The target was a DUF4160 domain-containing protein from Cyanophyceae.

Target sequence: MPLVLKDQKRNLYVYIYPNDHEPSHVHVFVGRKKSWDQGNIKISLGDNENAPEIIIVDPNIETKLIKEALLLIANNQDLLLEKWRSIHDKKEMDDGGSDG

Starting binder sequence: QRRARRRAAWLRSFREGLLRIFAAHEYFKMRKKKGGPLTEEEKREVVRRAMEEFRDFLREFGEEEEDEEELEEEEEMFEAFVDEMERKAKQ

The predicted pose of the binder on its target:
Amino acid sequence: MPLVLKDQKRNLYVYIYPNDHEPSHVHVFVGRKKSWDQGNIKISLGDNENAPEIIIVDPNIETKLIKEALLLIANNQDLLLEKWRSIHDKKEMDDGGSDG
Amino acid sequence: QRRARRRAAWLRSFREGLLRIFAAHEYFKMRKKKGGPLTEEEKREVVRRAMEEFRDFLREFGEEEEDEEELEEEEEMFEAFVDEMERKAKQ
């Protein structure tokens, strides 16, 4: 499971799952992921016209951490979108029928 | 110009998403503490707290102070969302 970004100062770790589909999104964990039930935040990545948006958050996560996760993702939107496409473009490379 | 327009749309999208999350977070905190429907005064307090968190977040994100017109628009959006959540809680 690829870790695509980390912010050691804030103890935030960002993952992109290769089996996830649109909308483009990440999972942000507080601390390294150690278990499936560890608190995390699912954030859509957006695009040129749409900022990152929280999709779901564990109810025990404090607003301060939600803010810091959003800041991290928003400040790295271009990088994370690039990594999302790198991971998922292989699944959409069915345009081999576009013999140009 | 096209770039400035995309930036403005992006920021609006960001603000709307934040509005919903912070309003919901403050609303459910108040609802849990109260144990029942909120009064008009309690709904105002939810809006006030959510707006404060929203402004602090925008400031940390690098947005400068909003003018009075923008603040009024955001307050109306927060109020509408809090009312929506309270109506749904009655269902």

All structures and binding effects described here were predicted by computation, and none was measured.

The first trial combined H25S and R49Q, which left the modelled interaction about as strong as before. In the binder's first helix, H25 had rested against the target's T63 and hydrogen-bonded to it, and the smaller serine did both as well. Position 49, in the second helix, had no lasting contact with the target as either arginine or glutamine. The starting sequence remained the working design, the best so far and the basis for the next trial.

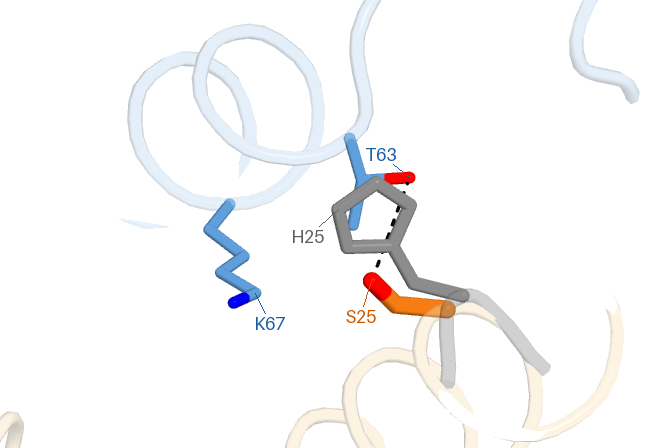
H25S near the target's T63 and K67, with the old binder laid onto the new pose, the old side chain in gray, the new one in orange and target residues in blue. Each close-up shows one of several predicted models, with close polar atoms joined by dashes; the text goes by what most predictions agree on, which may be fewer bonds.

With R6K and S13M together, the modelled interface deteriorated sharply, and both edits were dropped. In the first helix, R6 had lain against the target's E49, while S13 had touched N50 and hydrogen-bonded to the backbone of A51. The variant could not be placed reliably on the target. Methionine is longer than serine and lacks its hydroxyl, so it may have fitted poorly against this target loop, although this trial alone could not separate the two edits.

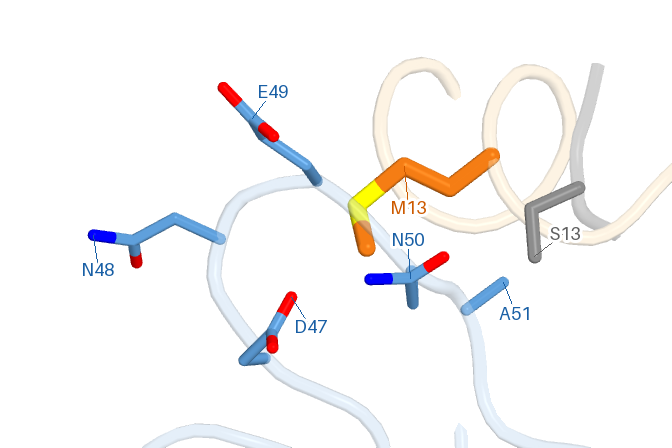
S13M beside target residues D47 to A51, with the variant laid onto the earlier design's pose.

D56E made no appreciable difference to predicted binding and was not kept. The aspartate, in the binder's second helix, had only grazed the target's K67. Glutamate offered the same charge with a longer reach, yet made no steady contact, which suggested that this position lay at the margin of the interface.

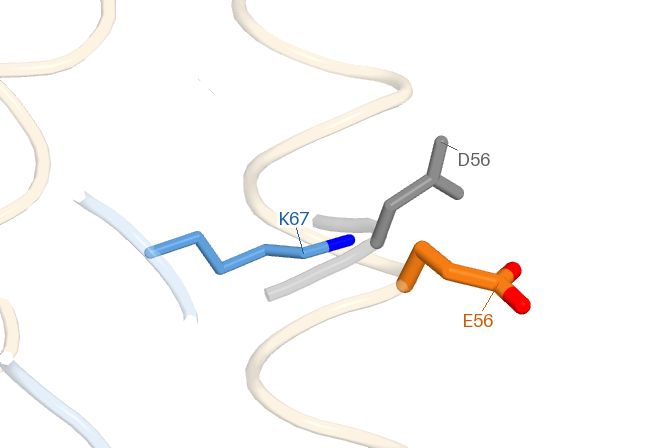
D56E and the target's K67.

The pair G17R and F57E was also predicted to be roughly neutral. In the first helix, G17 had made no consistent contact, whereas arginine reached the target's E53 and formed a salt bridge. In the second helix, F57 had packed against the target's K67 and L71, but glutamate only brushed L71. Meanwhile, the binder's F14 and L18 gained contact with L71, and its I21 with K67. The new contacts may have offset the loss of the aromatic ring, or each edit may have mattered little. Neither was carried forward.

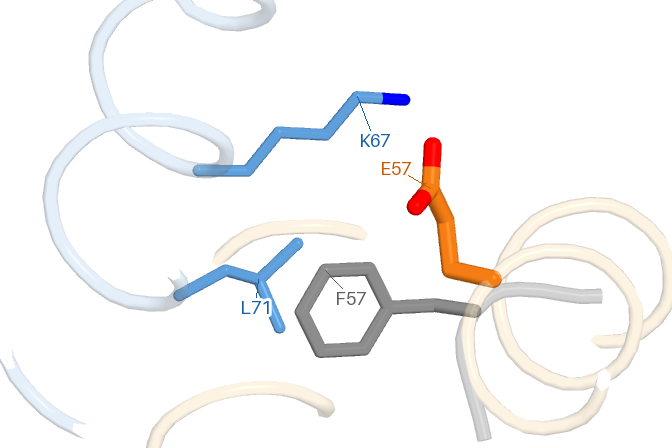
F57E near the target's K67 and L71, with the old binder laid onto the new pose.

R6K, tried alone, left the modelled interaction essentially unchanged and was set aside. Lysine kept the positive charge and lay against the target's N48 as well as E49, although the binder's W10 lost its hydrogen bond to the backbone of D47. This tolerance pointed to S13M as the likelier cause of the large loss in the second trial.

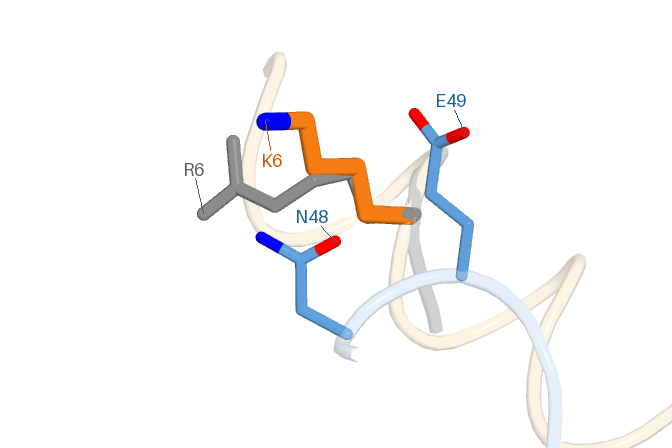
R6K beside the target's N48 and E49.

W10R with I21R was expected to hurt binding severely, and the pair was discarded. The binder's W10 had packed along the target loop from N48 to P52 and against A74 and Q77 in a helix. It had also hydrogen-bonded to Q77 and to the backbones of D47 and E49. Further along the first helix, I21 had met the target's I54 in a strand. No dependable bound arrangement emerged for the variant. Both edits put a flexible, charged side chain in place of hydrophobic packing, and either could have been responsible.

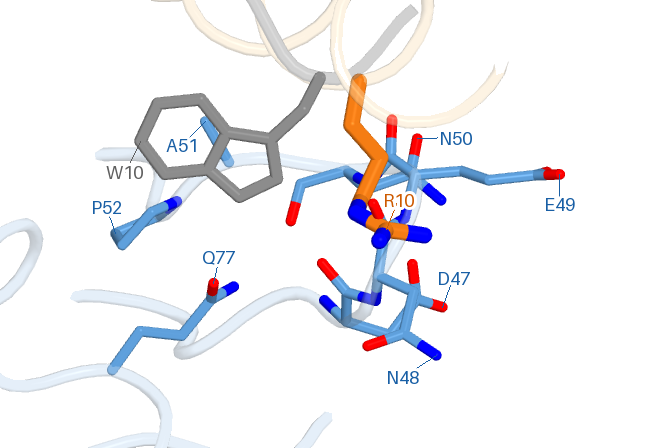
W10R among target residues D47 to P52 and Q77, with the variant laid onto the earlier design's pose.

After F14L, the modelled interface was neither better nor worse, so the phenylalanine stayed. This first-helix residue had packed against the target's A51 and A74, and leucine kept those contacts while adding L70. Elsewhere, the binder's I21 gained contact with I66, and its S13 lost the hydrogen bond to A51. The nonpolar patch apparently accepted an aliphatic side chain as readily as an aromatic one.

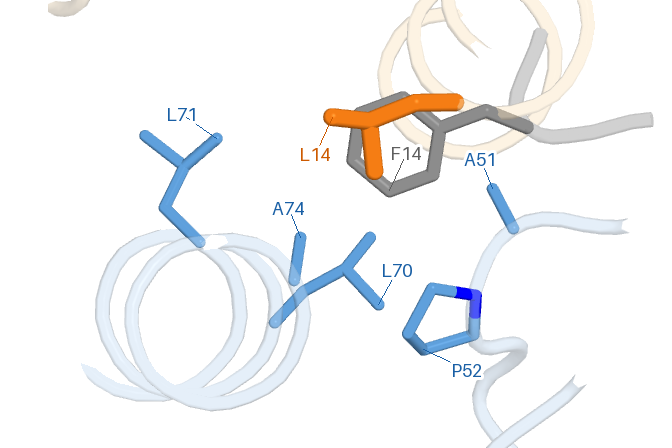
F14L with the target's A51, P52, L70, L71 and A74.

W10F on its own made the modelled interaction far weaker and was rejected. The tryptophan's extensive contacts with the target's D47 to P52 loop and with A74 and Q77 gave way to an uncertain placement of the whole binder. Phenylalanine is aromatic, but it is smaller and has no ring NH to donate a hydrogen bond. The site therefore seemed to need the breadth of the indole ring, its hydrogen bonding, or both.

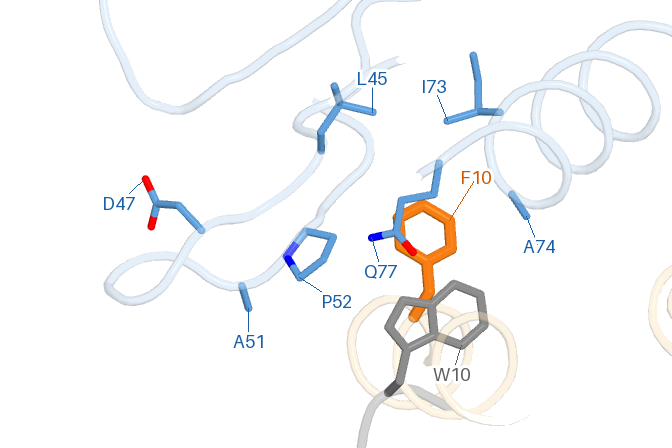
W10F with the target's L45, D47, A51, P52, I73, A74 and Q77.

R6H was expected neither to help nor to hurt, and it was not adopted. Where arginine had simply rested on the target's E49, histidine touched both N48 and E49 and hydrogen-bonded to them. These added bonds brought no evident benefit, perhaps because polar groups on a surface loop can bond about as well to water.

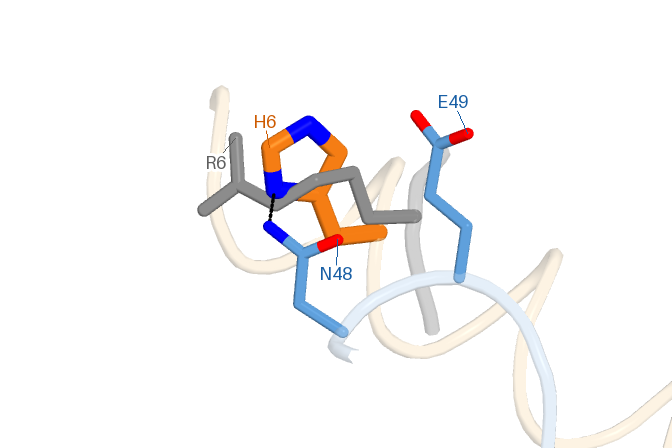
R6H next to the target's N48 and E49.

Combining I21V with F57W left predicted binding at much the same level, and the working design stood. The binder's I21 had packed against the target's I54, whereas the shorter valine only skimmed I54, T63, I66, K67 and L70. At binder position 57, tryptophan kept the phenylalanine's contact with L71 but not with K67. Both positions stayed hydrophobic, which may explain why the looser packing was tolerated.

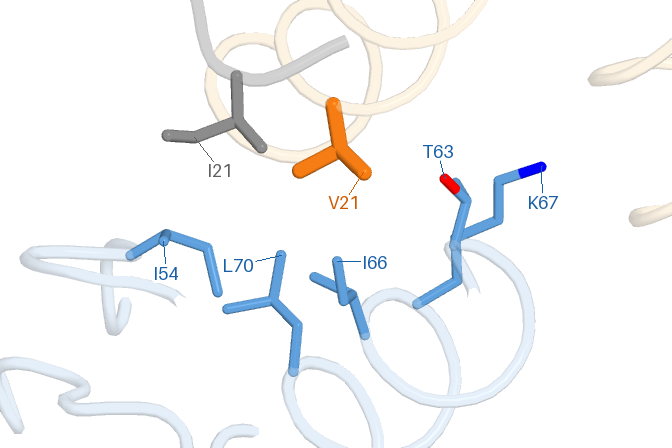
I21V with the target's I54, T63, I66, K67 and L70.

A9G and S13N, both in the first helix, had little net effect on the modelled interaction and were not retained. A9 had only just reached the target's E49, and glycine made no stable contact. Asparagine at position 13 gave up the packing against N50 but preserved the hydrogen bond to the backbone of A51. Nearby, the binder's R7 replaced R6 against E49, and W10 gained a hydrogen bond to the backbone of N50 while losing contact with A74. A compact polar residue other than serine thus appeared acceptable at position 13.

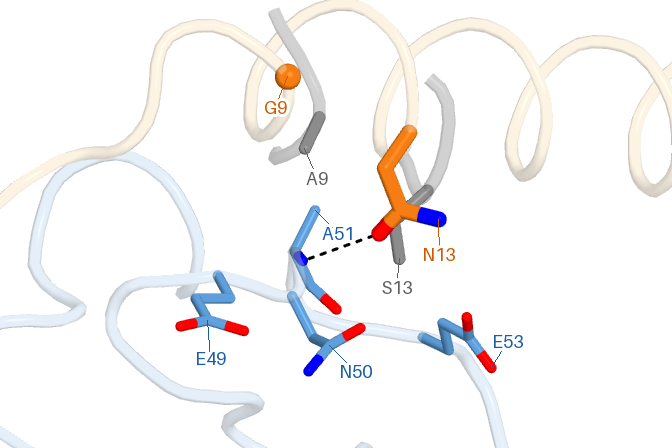
S13N and A9G near the target's E49, N50, A51 and E53.

Predicted binding held steady with R6S, which was also passed over. The arginine's packing against the target's E49 dwindled to a faint touch on N48 and E49, and the binder's W10 again lost its hydrogen bond to D47. Neither length nor positive charge seemed necessary at position 6, despite the acidic target residue beside it.

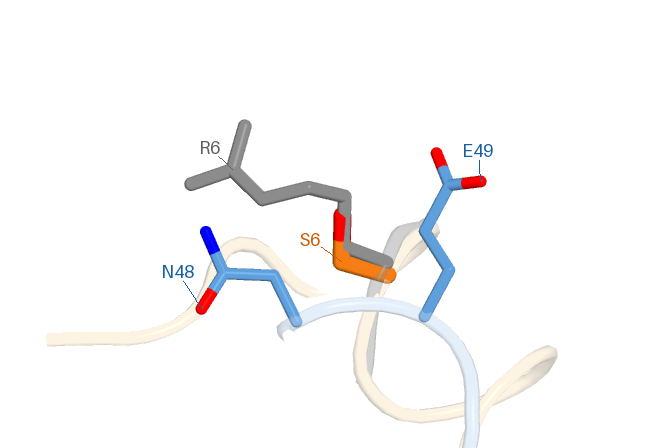
R6S near the target's N48 and E49.

The modelled interface deteriorated greatly with S13F, and serine was retained. In place of the serine's close approach to the target's N50 and its hydrogen bond to A51, there was no credible bound structure. Taken with the methionine and asparagine variants, this suggested that position 13 sat too near the target loop for a bulky nonpolar side chain. The missing hydrogen bond was probably not the whole explanation, since the F14L variant had lost it without predicted harm.

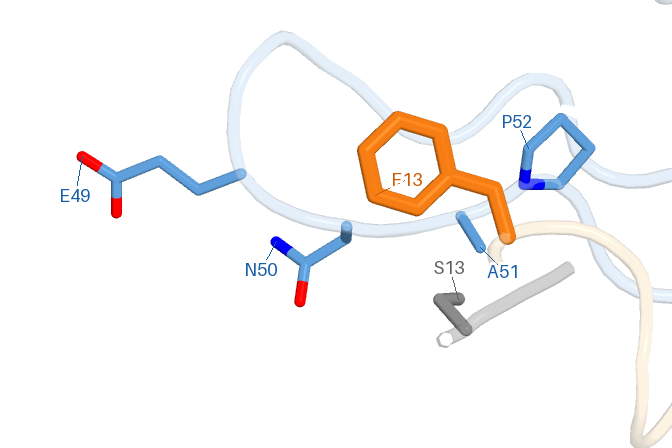
S13F with the target's E49, N50, A51 and P52.

R6T together with F61V produced no clear change in the modelled interaction, and neither edit was taken up. Threonine lay against the target's N48 and E49, in keeping with the tolerance already seen at position 6. In the binder's second helix, F61 had covered the target's L71 and A74, while valine reached only L71. A smaller hydrophobic residue appeared sufficient there, at least in this combination.

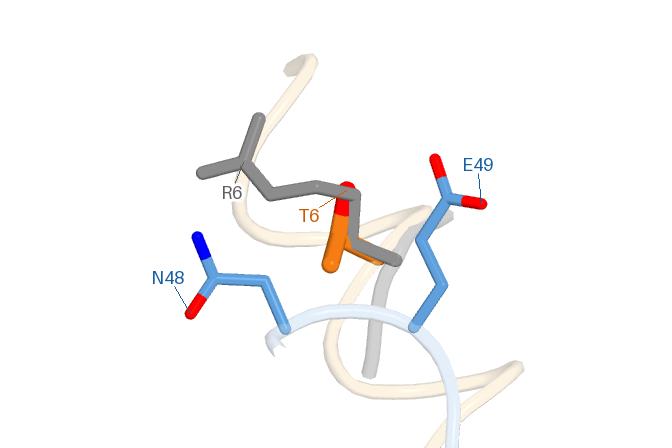
R6T beside the target's N48 and E49.

With W10Y and E60I, the modelled interaction became much weaker, and both were abandoned. The binder no longer had a well-defined position on the target. Tyrosine had replaced the tryptophan that spanned the target's D47 to P52 loop and Q77, and isoleucine had removed the second-helix glutamate that formed a salt bridge with K67. The effects were not separated, but the W10F result made the loss of tryptophan a plausible cause. Tyrosine can donate a hydrogen bond, though from a differently shaped ring and in a different direction.

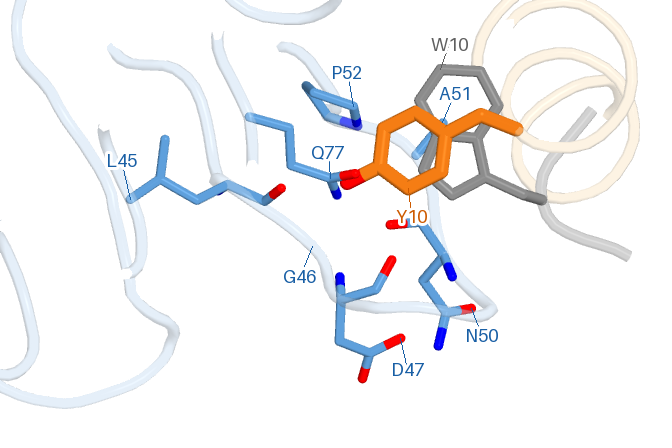
W10Y with the target's L45, G46, D47, N50, A51, P52 and Q77, the variant laid onto the earlier design's pose.

E53Y made the modelled interaction far stronger, and this variant became the working design. The binder's E53, in the second helix, had formed a salt bridge with the target's K67. Tyrosine instead packed against T63 and K64, near the start of the same target helix. The binder's H25 exchanged its hydrogen bond to T63 for one to the backbone of I61 and gained contact with P59. Its W10 gained a hydrogen bond to the backbone of N50 but lost contact with A74, and L18 drew away from L70. A broad ring covering the threonine methyl group and the lysine's hydrocarbon stem was probably worth more than an exposed salt bridge, and the accompanying shifts may also have contributed.

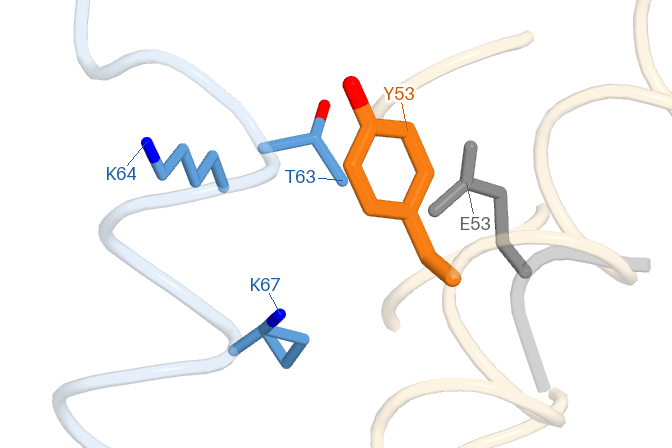
E53Y with the target's T63, K64 and K67.

Q1N and K32R, added to the E53Y design, improved the modelled interface further, and both were carried forward. Position 1, at the binder's N terminus, made no steady contact with either side chain. In the first helix, K32 had scarcely reached the target's N60, whereas arginine packed against P59 and hydrogen-bonded to its backbone. The binder's W10 also gained packing on N48 and a backbone-to-backbone hydrogen bond with E49, while losing its bond to N50. Arginine's flat guanidinium group suits both lying against a proline and donating to a carbonyl, so K32R was the likelier contributor, although it was never tried alone.

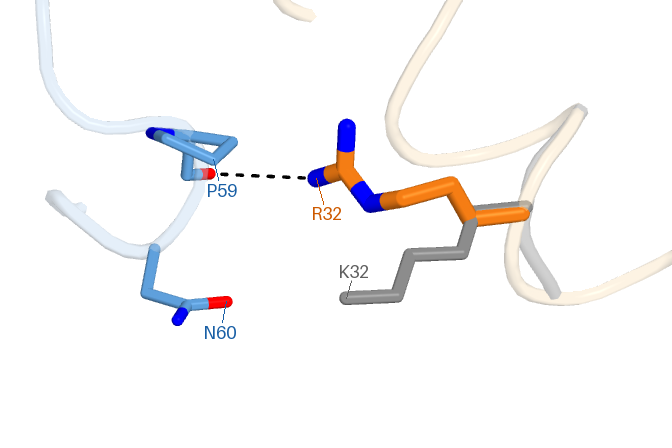
K32R beside the target's P59 and N60.

The best design overall therefore carried Q1N, K32R and E53Y. It had a confidently modelled interface and was predicted to bind far better than the starting design.

Final binder sequence: NRRARRRAAWLRSFREGLLRIFAAHEYFKMRRKKGGPLTEEEKREVVRRAMEYFRDFLREFGEEEEDEEELEEEEEMFEAFVDEMERKAKQ

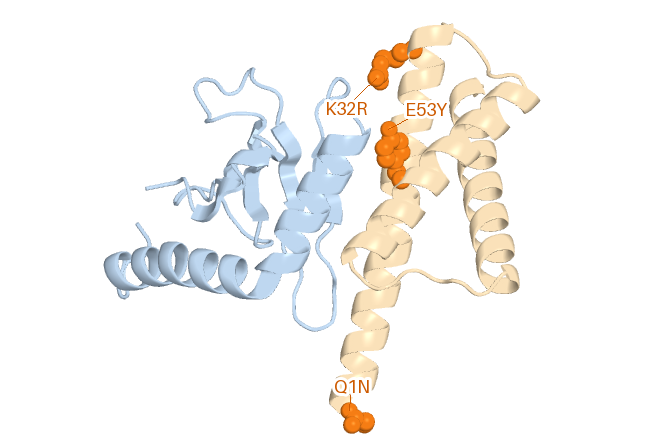
The whole final complex, with the target in pale blue, the binder in pale orange and the side chains that differ from the start as orange spheres.

Against this target, the predictions favored tryptophan at binder position 10, lying between the target's D47 to P52 loop and Q77, with a compact polar residue such as serine or asparagine at position 13 beside A51. They also favored tyrosine at position 53 to cover the target's T63 and K64 and, less certainly, arginine at position 32 to engage P59. In the final model, the binder's H25 bonded to the backbone of I61, its E26 to T63, and its E60 formed a salt bridge with K67, although none of these was shown to be essential.

The binder's F14, I21, F22, F57 and F61 supplied hydrophobic packing across the target's A51, I54 and the helix face from T63 to N75. Other nonpolar side chains were tolerated at positions 14, 21, 57 and 61, and even glutamate was accepted at 57 alongside G17R. Position 6 was permissive, and the edits at positions 49 and 56 offered no predicted gain. What the predictions most clearly disfavored was replacing the binder's W10, even with another aromatic residue, or placing a bulky nonpolar side chain at position 13.